Designing a minibinder against regucalcin

The surface that this binder covers on regucalcin, a protein from Protostomia, is a stretch of β-strands and connecting loops toward the C-terminal end of the chain shown. Aromatic and aliphatic side chains lie there among charged groups and backbone available for hydrogen bonding. The binder has 83 residues. All structures and binding outcomes here are computed, with no affinity measurements behind them.

The target sequence: MFYTHSIPRKIFSYDYDIHSGEASREEVVVDFTDKEWSEYGMPDGMTTDVMDKLWVAAFKSSRVFQIDPETGKILQTIKFPVSEMTSCCFGGPNYDELYVTSSHLSLTDEEFKNNEPLAGSLFKVTETGAKGRPAFSFQG

The starting binder: MPRWEPVELISLEELERRLDPETVERILALIRRYAQPAAAARRLPDDIRFAVERFTDPDDDRPYILVVVVDDDGDPLAVLVND

Predicted complex (target, then binder):
């Protein structure tokens, strides 16, 4: 399982023991601690595809990354016209379209109007090369 | 090559105008169950918005409605209901 720690700019994985219901063996999977802010930002909301790759909205980077959690390597980068990417999920008729949320939380009115007028929009990404899982399969 | 486009977000009031009441009720029940499980009895956020897409499931040829639920504080949730 995965979770994001935006302030240290990391994503962690952990093992889940089905018999005890306990999590263990926490490991860093993604580490942006020393990376340039304008290109990497900080990890925020994320989802996975059916090949178990991470899709991570990187706040203040203008980007969503597809990441291989086994190697930590970035497989794809999608750039947006706004900096504050906040989260994402798969949808669409084939579950292969990525919906990406954004905010304008830290923007001044002038930055919003002049630099990022689409901030706060929902974006739909097509041709991702990946598939997510249907919402009902997450009931689990 | 991935391509993005902005998507129309509509209010709950507009969702209620576009869909029949039973479909809206099913969507809202799914949102309460999955978006905020620890607070399932809580009312919806005032700033909740929706993106709606109709399609036919390629595996079974039945019409479906995809609804992507968005608020400022939460992760988006895609729910799928029969039309």
């Amino acid at each position: 399982m995965f979770y994001t720690h935006s302030i240290p700019r990391k994503i962690f994985s952990y093992d889940y023991d089905i018999h005890s219901g306990e999590a263990s063996r926490e490991e860093v999977v993604v580490d942006f601690t020393d990376k340039e802010w304008s290109e990497y930002g900080m990890p925020d909301g994320m989802t996975t595809d059916v090949m178990d790759k991470l899709w991570v909205a990187a706040f203040k980077s203008s980007r969503v990354f597809q990441i291989d959690p086994e190697t930590g390597k970035i497989l794809q980068t999608i750039k947006f016209p706004v900096s504050e990417m906040t989260s994402c999920c798969f949808g669409g008729p084939n579950y292969d379209e990525l919906y990406v949320t954004s905010s304008h939380l830290s923007l001044t009115d002038e930055e919003f109007k002049n630099n990022e007028p689409l901030a706060g929009s929902l974006f739909k990404v097509t041709e991702t090369g990946a598939k997510g899982r249907p919402a009902f399969s997450f009931q689990g | 090559m991935p391509r993005w486009e902005p998507v129309e977000l509509i209010s709950l009031e507009e969702l209620e105008r576009r869909l029949d009441p039973e479909t809206v009720e099913r969507i809202l029940a799914l949102i309460r169950r999955y978006a905020q499980p620890a607070a399932a009895a809580r009312r919806l956020p005032d700033d909740i918005r929706f993106a709606v897409e109709r399609f036919t499931d390629p595996d079974d040829d039945r019409p479906y409605i995809l609804v992507v639920v968005v608020d400022d504080d939460g992760d988006p949730l895609a729910v799928l209901v029969n039309d």

At the start, the binder's first strand and the following loop pair with the target backbone at Thr126, Lys124 and Leu122. Its other strands lie against target residues including Ser87, Pro93, Tyr99 and Thr101. Each step makes paired mutations in the running best, initially this design, so an outcome belongs to the pair.

Step 1 tests glutamate in place of binder Arg3, on the first strand, and isoleucine in place of Leu9, in the next loop. The predicted effect on binding is unfavorable. Position 3 keeps its backbone pairing with target Thr126 but loses its salt bridge to target Glu127, while Ile9 touches target Leu122 as leucine did. Setting an acid beside an acid is the likelier cost.

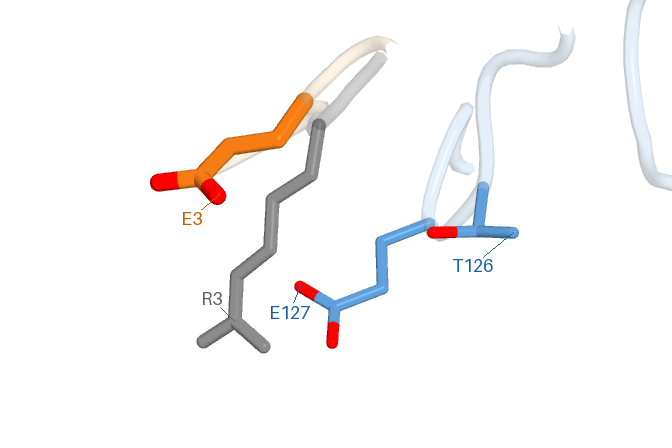
Glutamate in place of binder Arg3 near target Thr126 and Glu127, with the old side chain gray, the new one orange and target residues blue. These views use one predicted model apiece and draw its polar contacts as dashes; a bond that most other predictions lack is treated as absent in the text.

Step 2 puts histidine in place of binder Phe55 and arginine in place of Leu66, on the second and third strands. The modelled complex binds less tightly than the running best. Phe55 rested on target Pro93, whereas histidine finds no steady partner, and position 66 shifts from target Tyr99 to Gly92. Polar side chains may suit these nonpolar contacts poorly.

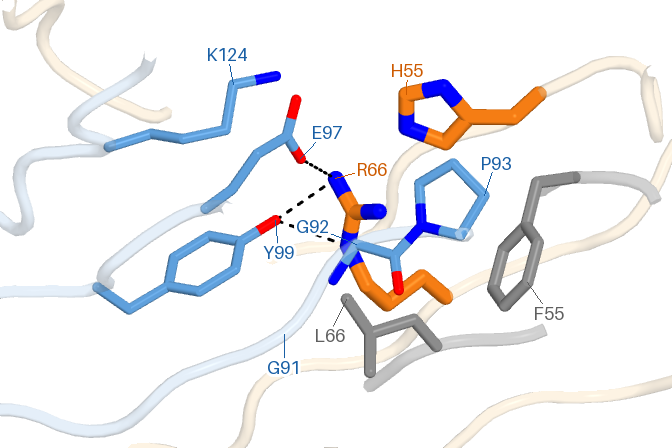
Arginine in place of binder Leu66 and histidine in place of Phe55, with target Gly92, Pro93 and Tyr99.

In step 3, with methionine in place of binder Leu30, on the second helix, and glutamine in place of Phe55, predicted binding falls. Leucine only grazed target Phe136, while methionine lies against both it and Phe138. Glutamine still reaches target Pro93, but probably covers it less well than an aromatic ring. Binder Asp75 also loses its hydrogen bond to target Ser87.

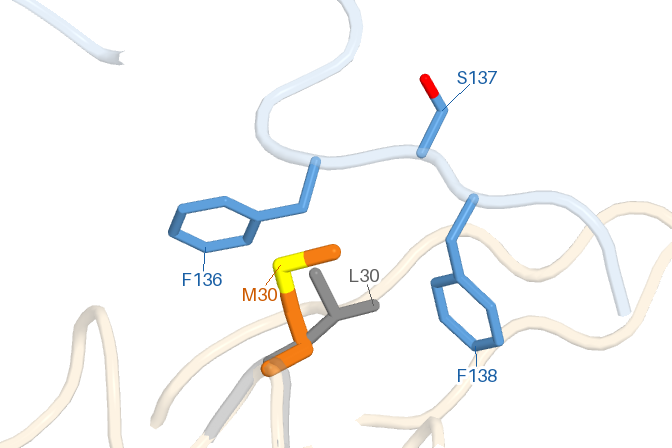
Methionine in place of binder Leu30 near target Phe136 and Phe138, with the old binder laid onto the new pose.

Step 4 evaluates isoleucine in place of binder Ala51 and arginine in place of Leu77, on the second and fourth strands, and the computed call is unfavorable. Isoleucine adds packing against target Tyr99 and Leu122, which alanine lacked, and position 77 remains at the fringe of target Cys89. The contacts do not explain the decline.

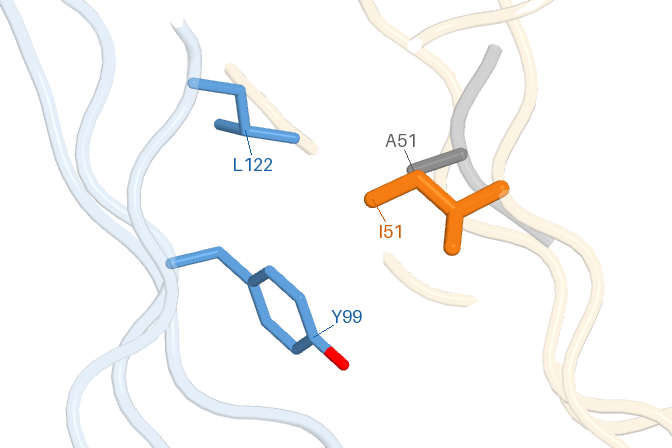
Isoleucine in place of binder Ala51, with target Tyr99 and Leu122.

The step 5 variant, with phenylalanine in place of binder Leu9 and alanine in place of Leu30, is predicted to bind less tightly than the running best. Phe9 keeps the contact with target Leu122, and Ala30 meets target Phe138. Binder Val70, however, loses touch with Leu122, so the larger ring may disturb the packing around it.

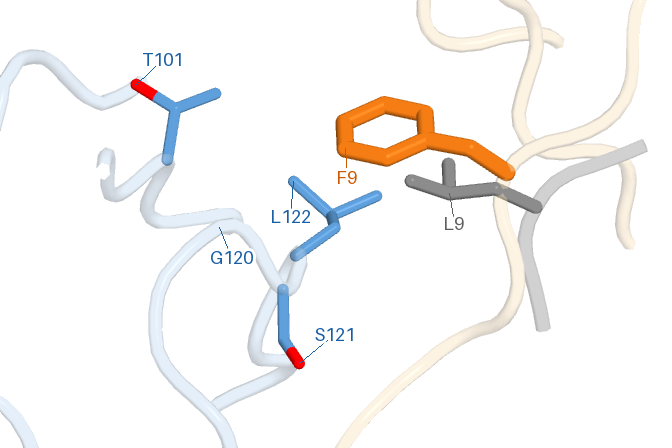
Phenylalanine in place of binder Leu9, with target Thr101 and Leu122.

With asparagine in place of binder Tyr34, on the second helix, and leucine in place of Val68, on the third strand, modelled binding falls in step 6. Asparagine reaches target Phe136, where tyrosine had no steady contact, and leucine keeps valine's partners, target Tyr99 and Leu122. No lost contact accounts for this, although valine generally favors strands more than leucine does.

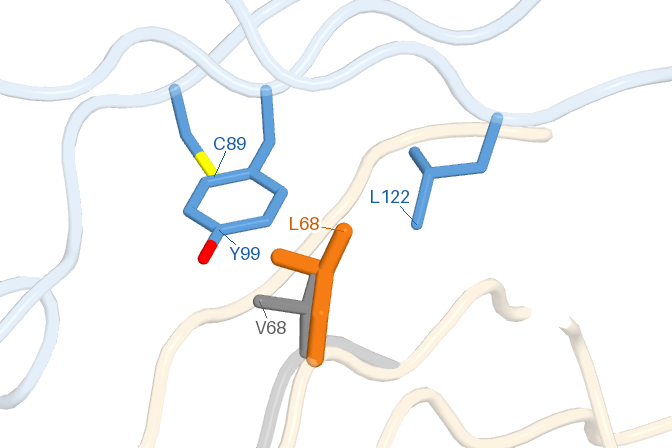
Leucine in place of binder Val68, with target Cys89, Tyr99 and Leu122.

Step 7 tests tyrosine in place of binder Asp75 and glutamine in place of Pro76, both on the fourth strand. The prediction is unfavorable. Glutamine keeps proline's contacts with target Ser87, Cys88, Cys89 and Thr101 and adds hydrogen bonds to target Tyr99 and Thr101. Tyrosine gives up aspartate's bond to Ser87 and finds no steady partner. The new bonds may not repay that loss and the loss of proline's rigidity.

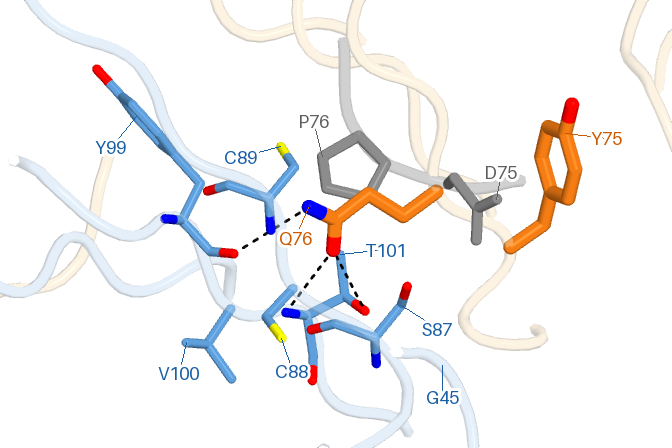
Glutamine in place of binder Pro76 and tyrosine in place of Asp75, with target Ser87, Cys89, Tyr99 and Thr101.

Step 8 puts phenylalanine in place of binder Tyr34 and isoleucine in place of Glu53, on the second strand. The computed complex binds less tightly than the running best. Neither ring at position 34 holds the target steadily. Glu53, despite lying near the like charge of target Glu97, made a hydrogen bond to target Tyr99 and a salt bridge to target Lys124. Isoleucine merely leans on Tyr99, apparently a poor exchange.

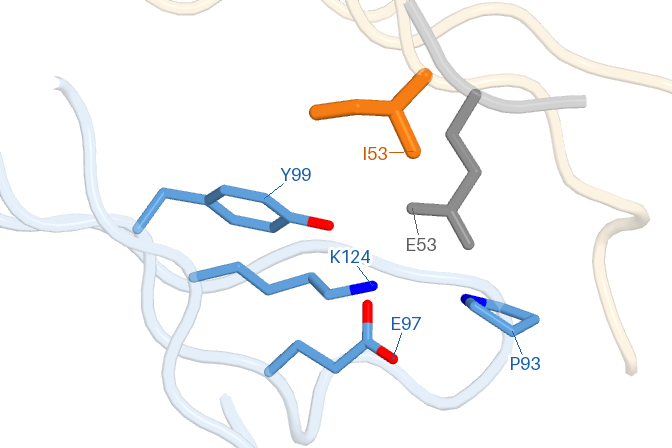
Isoleucine in place of binder Glu53, with target Glu97, Tyr99 and Lys124.

In step 9, with glutamate in place of binder Trp4, on the first strand, and phenylalanine in place of the loop residue Pro58, predicted binding falls sharply. The variant cannot be placed reliably on the target. Pro58 had no steady contact, but Trp4 nestled against target Phe80, Pro81 and Phe123 and hydrogen-bonded to the backbone of target Lys79. Exchanging this large nonpolar anchor for a charge is the probable cause.

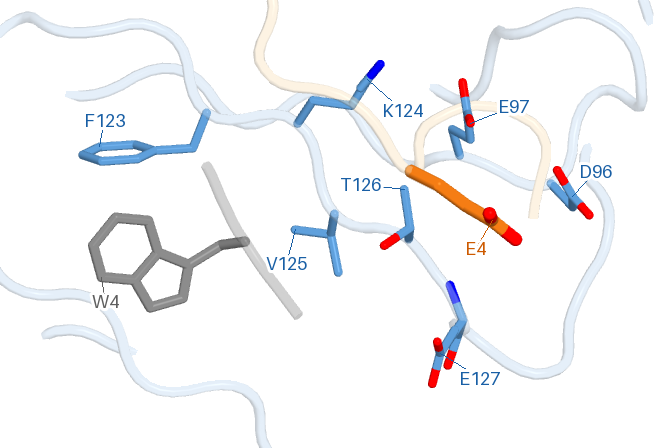
Glutamate in place of binder Trp4 near target Phe123 and Lys124, with the variant laid onto the earlier design's pose.

Step 10 evaluates tyrosine in place of binder Glu53 and leucine in place of Phe55, and the computed call is strongly unfavorable. Again no dependable binding arrangement emerges. Tyrosine cannot supply the salt bridge to target Lys124, and leucine removes the ring that covered target Pro93, so the second strand may lose its polar and nonpolar holds together.

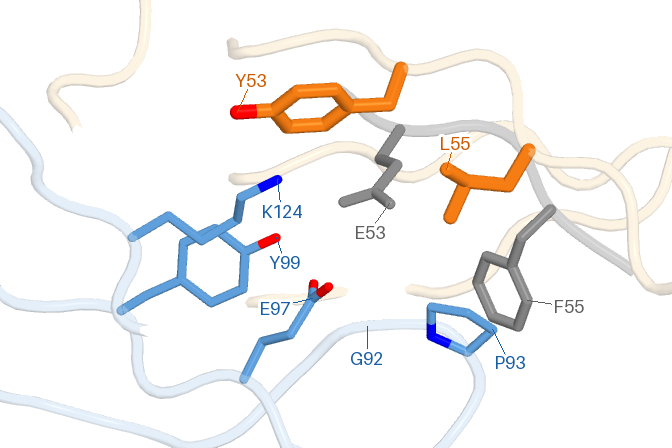
Tyrosine in place of binder Glu53 and leucine in place of Phe55, with target Pro93, Tyr99 and Lys124.

The step 11 variant, with alanine in place of binder Arg3 and arginine in place of Ala78, on the fourth strand, is expected to bind less tightly than the running best. Arg78 turns glancing contacts into packing on target Cys89 and Ala135 and a hydrogen bond to the backbone of target Phe90. But the salt bridge to target Glu127 disappears, as does binder Trp4's bond to target Lys79. Step 1 shares these losses, suggesting that Arg3 helps seat the first strand.

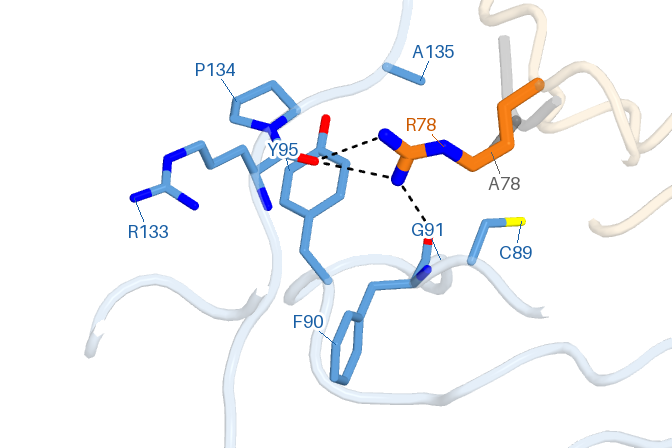
Arginine in place of binder Ala78, with target Cys89, Phe90 and Ala135.

With phenylalanine in place of binder Leu77 and arginine in place of Leu80, both on the fourth strand, predicted binding rises in step 12. Position 77 still only brushes target Cys89. Position 80 leaves target Tyr95 for a light touch on Phe136, and binder Leu66 moves from target Tyr99 to Pro93. These small shifts offer no clear reason for the gain. Both mutations are carried forward in the new running best.

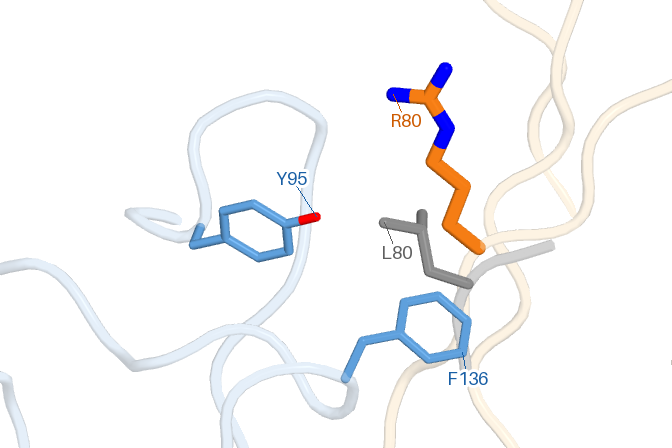
Arginine in place of binder Leu80, with target Tyr95 and Phe136.

Step 13 tests glutamate in place of binder Arg3 and isoleucine in place of Pro76. The predicted effect is strongly unfavorable. Isoleucine keeps proline's partners and adds target Tyr99, but the salt bridge to target Glu127 is gone again, and binder Pro6 parts from target Phe123. The added packing does not appear to offset a loosened first strand.

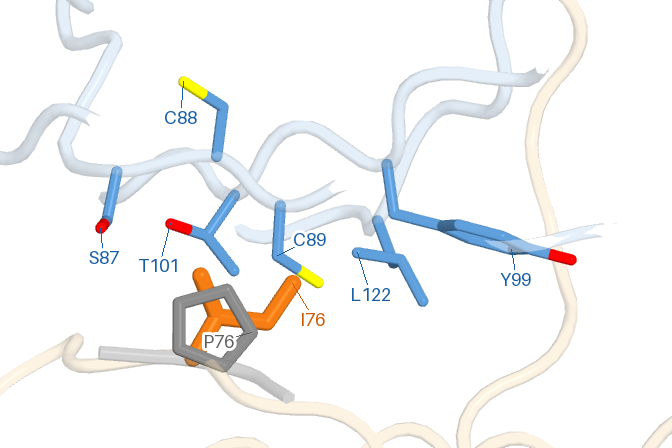
Isoleucine in place of binder Pro76, with target Ser87, Cys88, Cys89, Tyr99 and Thr101.

Step 14 puts lysine in place of binder Met1, at the N-terminus, and methionine in place of Glu53. The modelled complex binds far less tightly than the running best. Met1 made a backbone hydrogen bond to target Glu127, which lysine only skims despite its opposite charge. Met53 touches target Tyr99 but forfeits the hydrogen bond to it and the salt bridge to target Lys124, again suggesting a need for the acid.

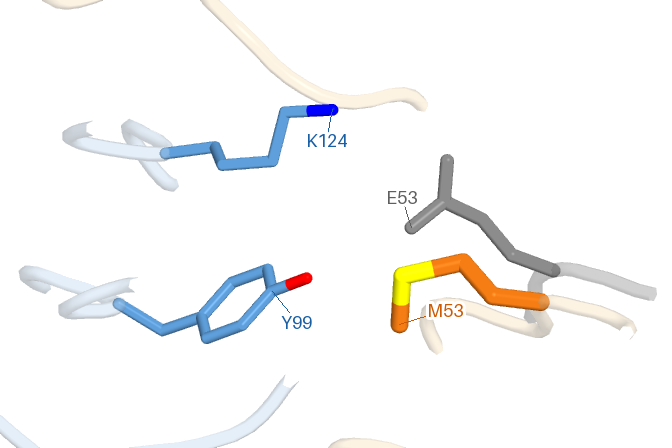
Methionine in place of binder Glu53, with target Tyr99 and Lys124.

In step 15, with histidine in place of both binder Val68 and Val70, on the third strand, computed binding falls steeply. The histidines retain the valines' contacts with target Tyr99, Thr101 and Leu122, and His70 adds a hydrogen bond to the backbone of target Gly120. Burying bulky polar rings where compact valines sat probably costs more than that bond returns.

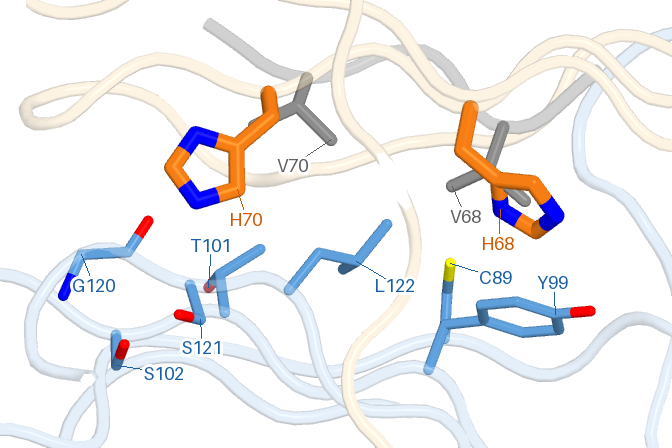
Histidine in place of binder Val70 and Val68, with target Tyr99, Thr101, Gly120 and Leu122.

Step 16 evaluates glycine in place of both binder Met1 and Leu30, and the predicted call is favorable. Gly1 keeps the backbone hydrogen bond to target Glu127. Position 30, which by now rested on target Phe136, retains only faint contact with it and Phe138, while binder Arg26 reaches target Gly140 and binder Val7 gains target Tyr99 and Phe123. Removing the side chain may let the helix settle closer, though the variant with alanine here did not improve. Both glycines join the running best.

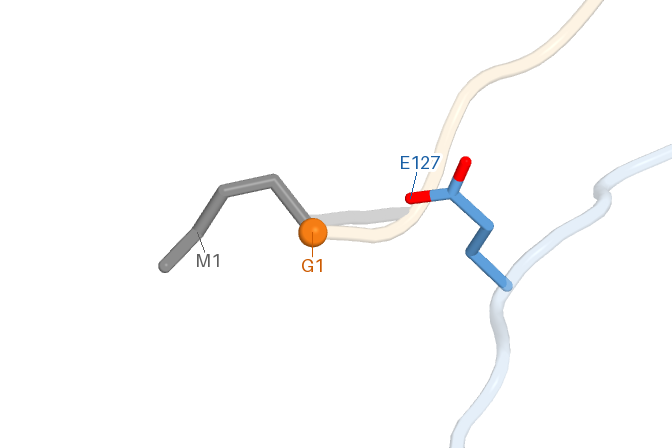
Glycine in place of binder Met1, with target Glu127.

The step 17 variant, with serine in place of binder Gly1 and leucine in place of Arg80, is predicted to bind far less tightly than the running best. Serine preserves the bond to target Glu127. Arg80 by now pairs its backbone with target Phe136 and Phe138 and lies against Ser137, whereas leucine makes only glancing contacts. Binder Arg26 and Ala29 also lose target Gly140 and Phe138. Since the pairing uses backbone atoms, arginine probably helps indirectly, by positioning the strand.

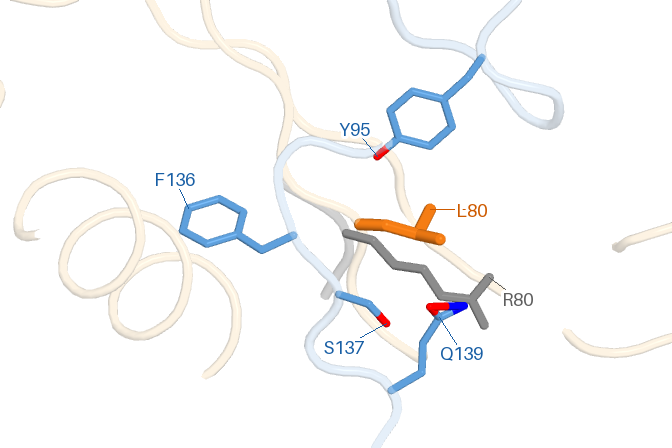
Leucine in place of binder Arg80, with target Tyr95, Phe136, Ser137 and Gln139.

The best design overall comes from step 16 and differs from the start by Gly1, Gly30, Phe77 and Arg80. It is predicted to bind far better than the start, with a confidently modelled interface.

Its sequence: GPRWEPVELISLEELERRLDPETVERILAGIRRYAQPAAAARRLPDDIRFAVERFTDPDDDRPYILVVVVDDDGDPFAVRVND

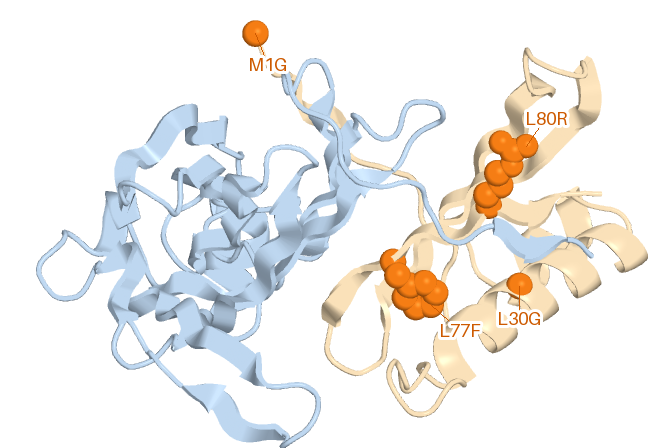
The whole final complex, with the target pale blue, the binder pale orange and side chains that differ from the start as orange spheres.

The predictions favor a binder that pairs backbone with this target in two places: binder positions 3, 5 and 7 along target Thr126, Lys124 and Leu122, and binder Arg80 and Asn82 along the target's tail from Phe136 to Gly140, which the second helix also covers. For side chains, they favor arginine at binder position 3 facing target Glu127, tryptophan at 4 against target Phe80, Pro81 and Phe123, glutamate at 53 for target Tyr99 and Lys124, and phenylalanine at 55 over target Pro93. They also favor compact valines at binder positions 68 and 70, Asp75 and Pro76 by target Ser87, and glycines at 1 and 30 together with Phe77 and Arg80, though no mutation is tested alone. They disfavor an acid facing target Glu127, uncharged replacements for binder Glu53, polar groups at the nonpolar contacts, and new contacts bought at the expense of established ones.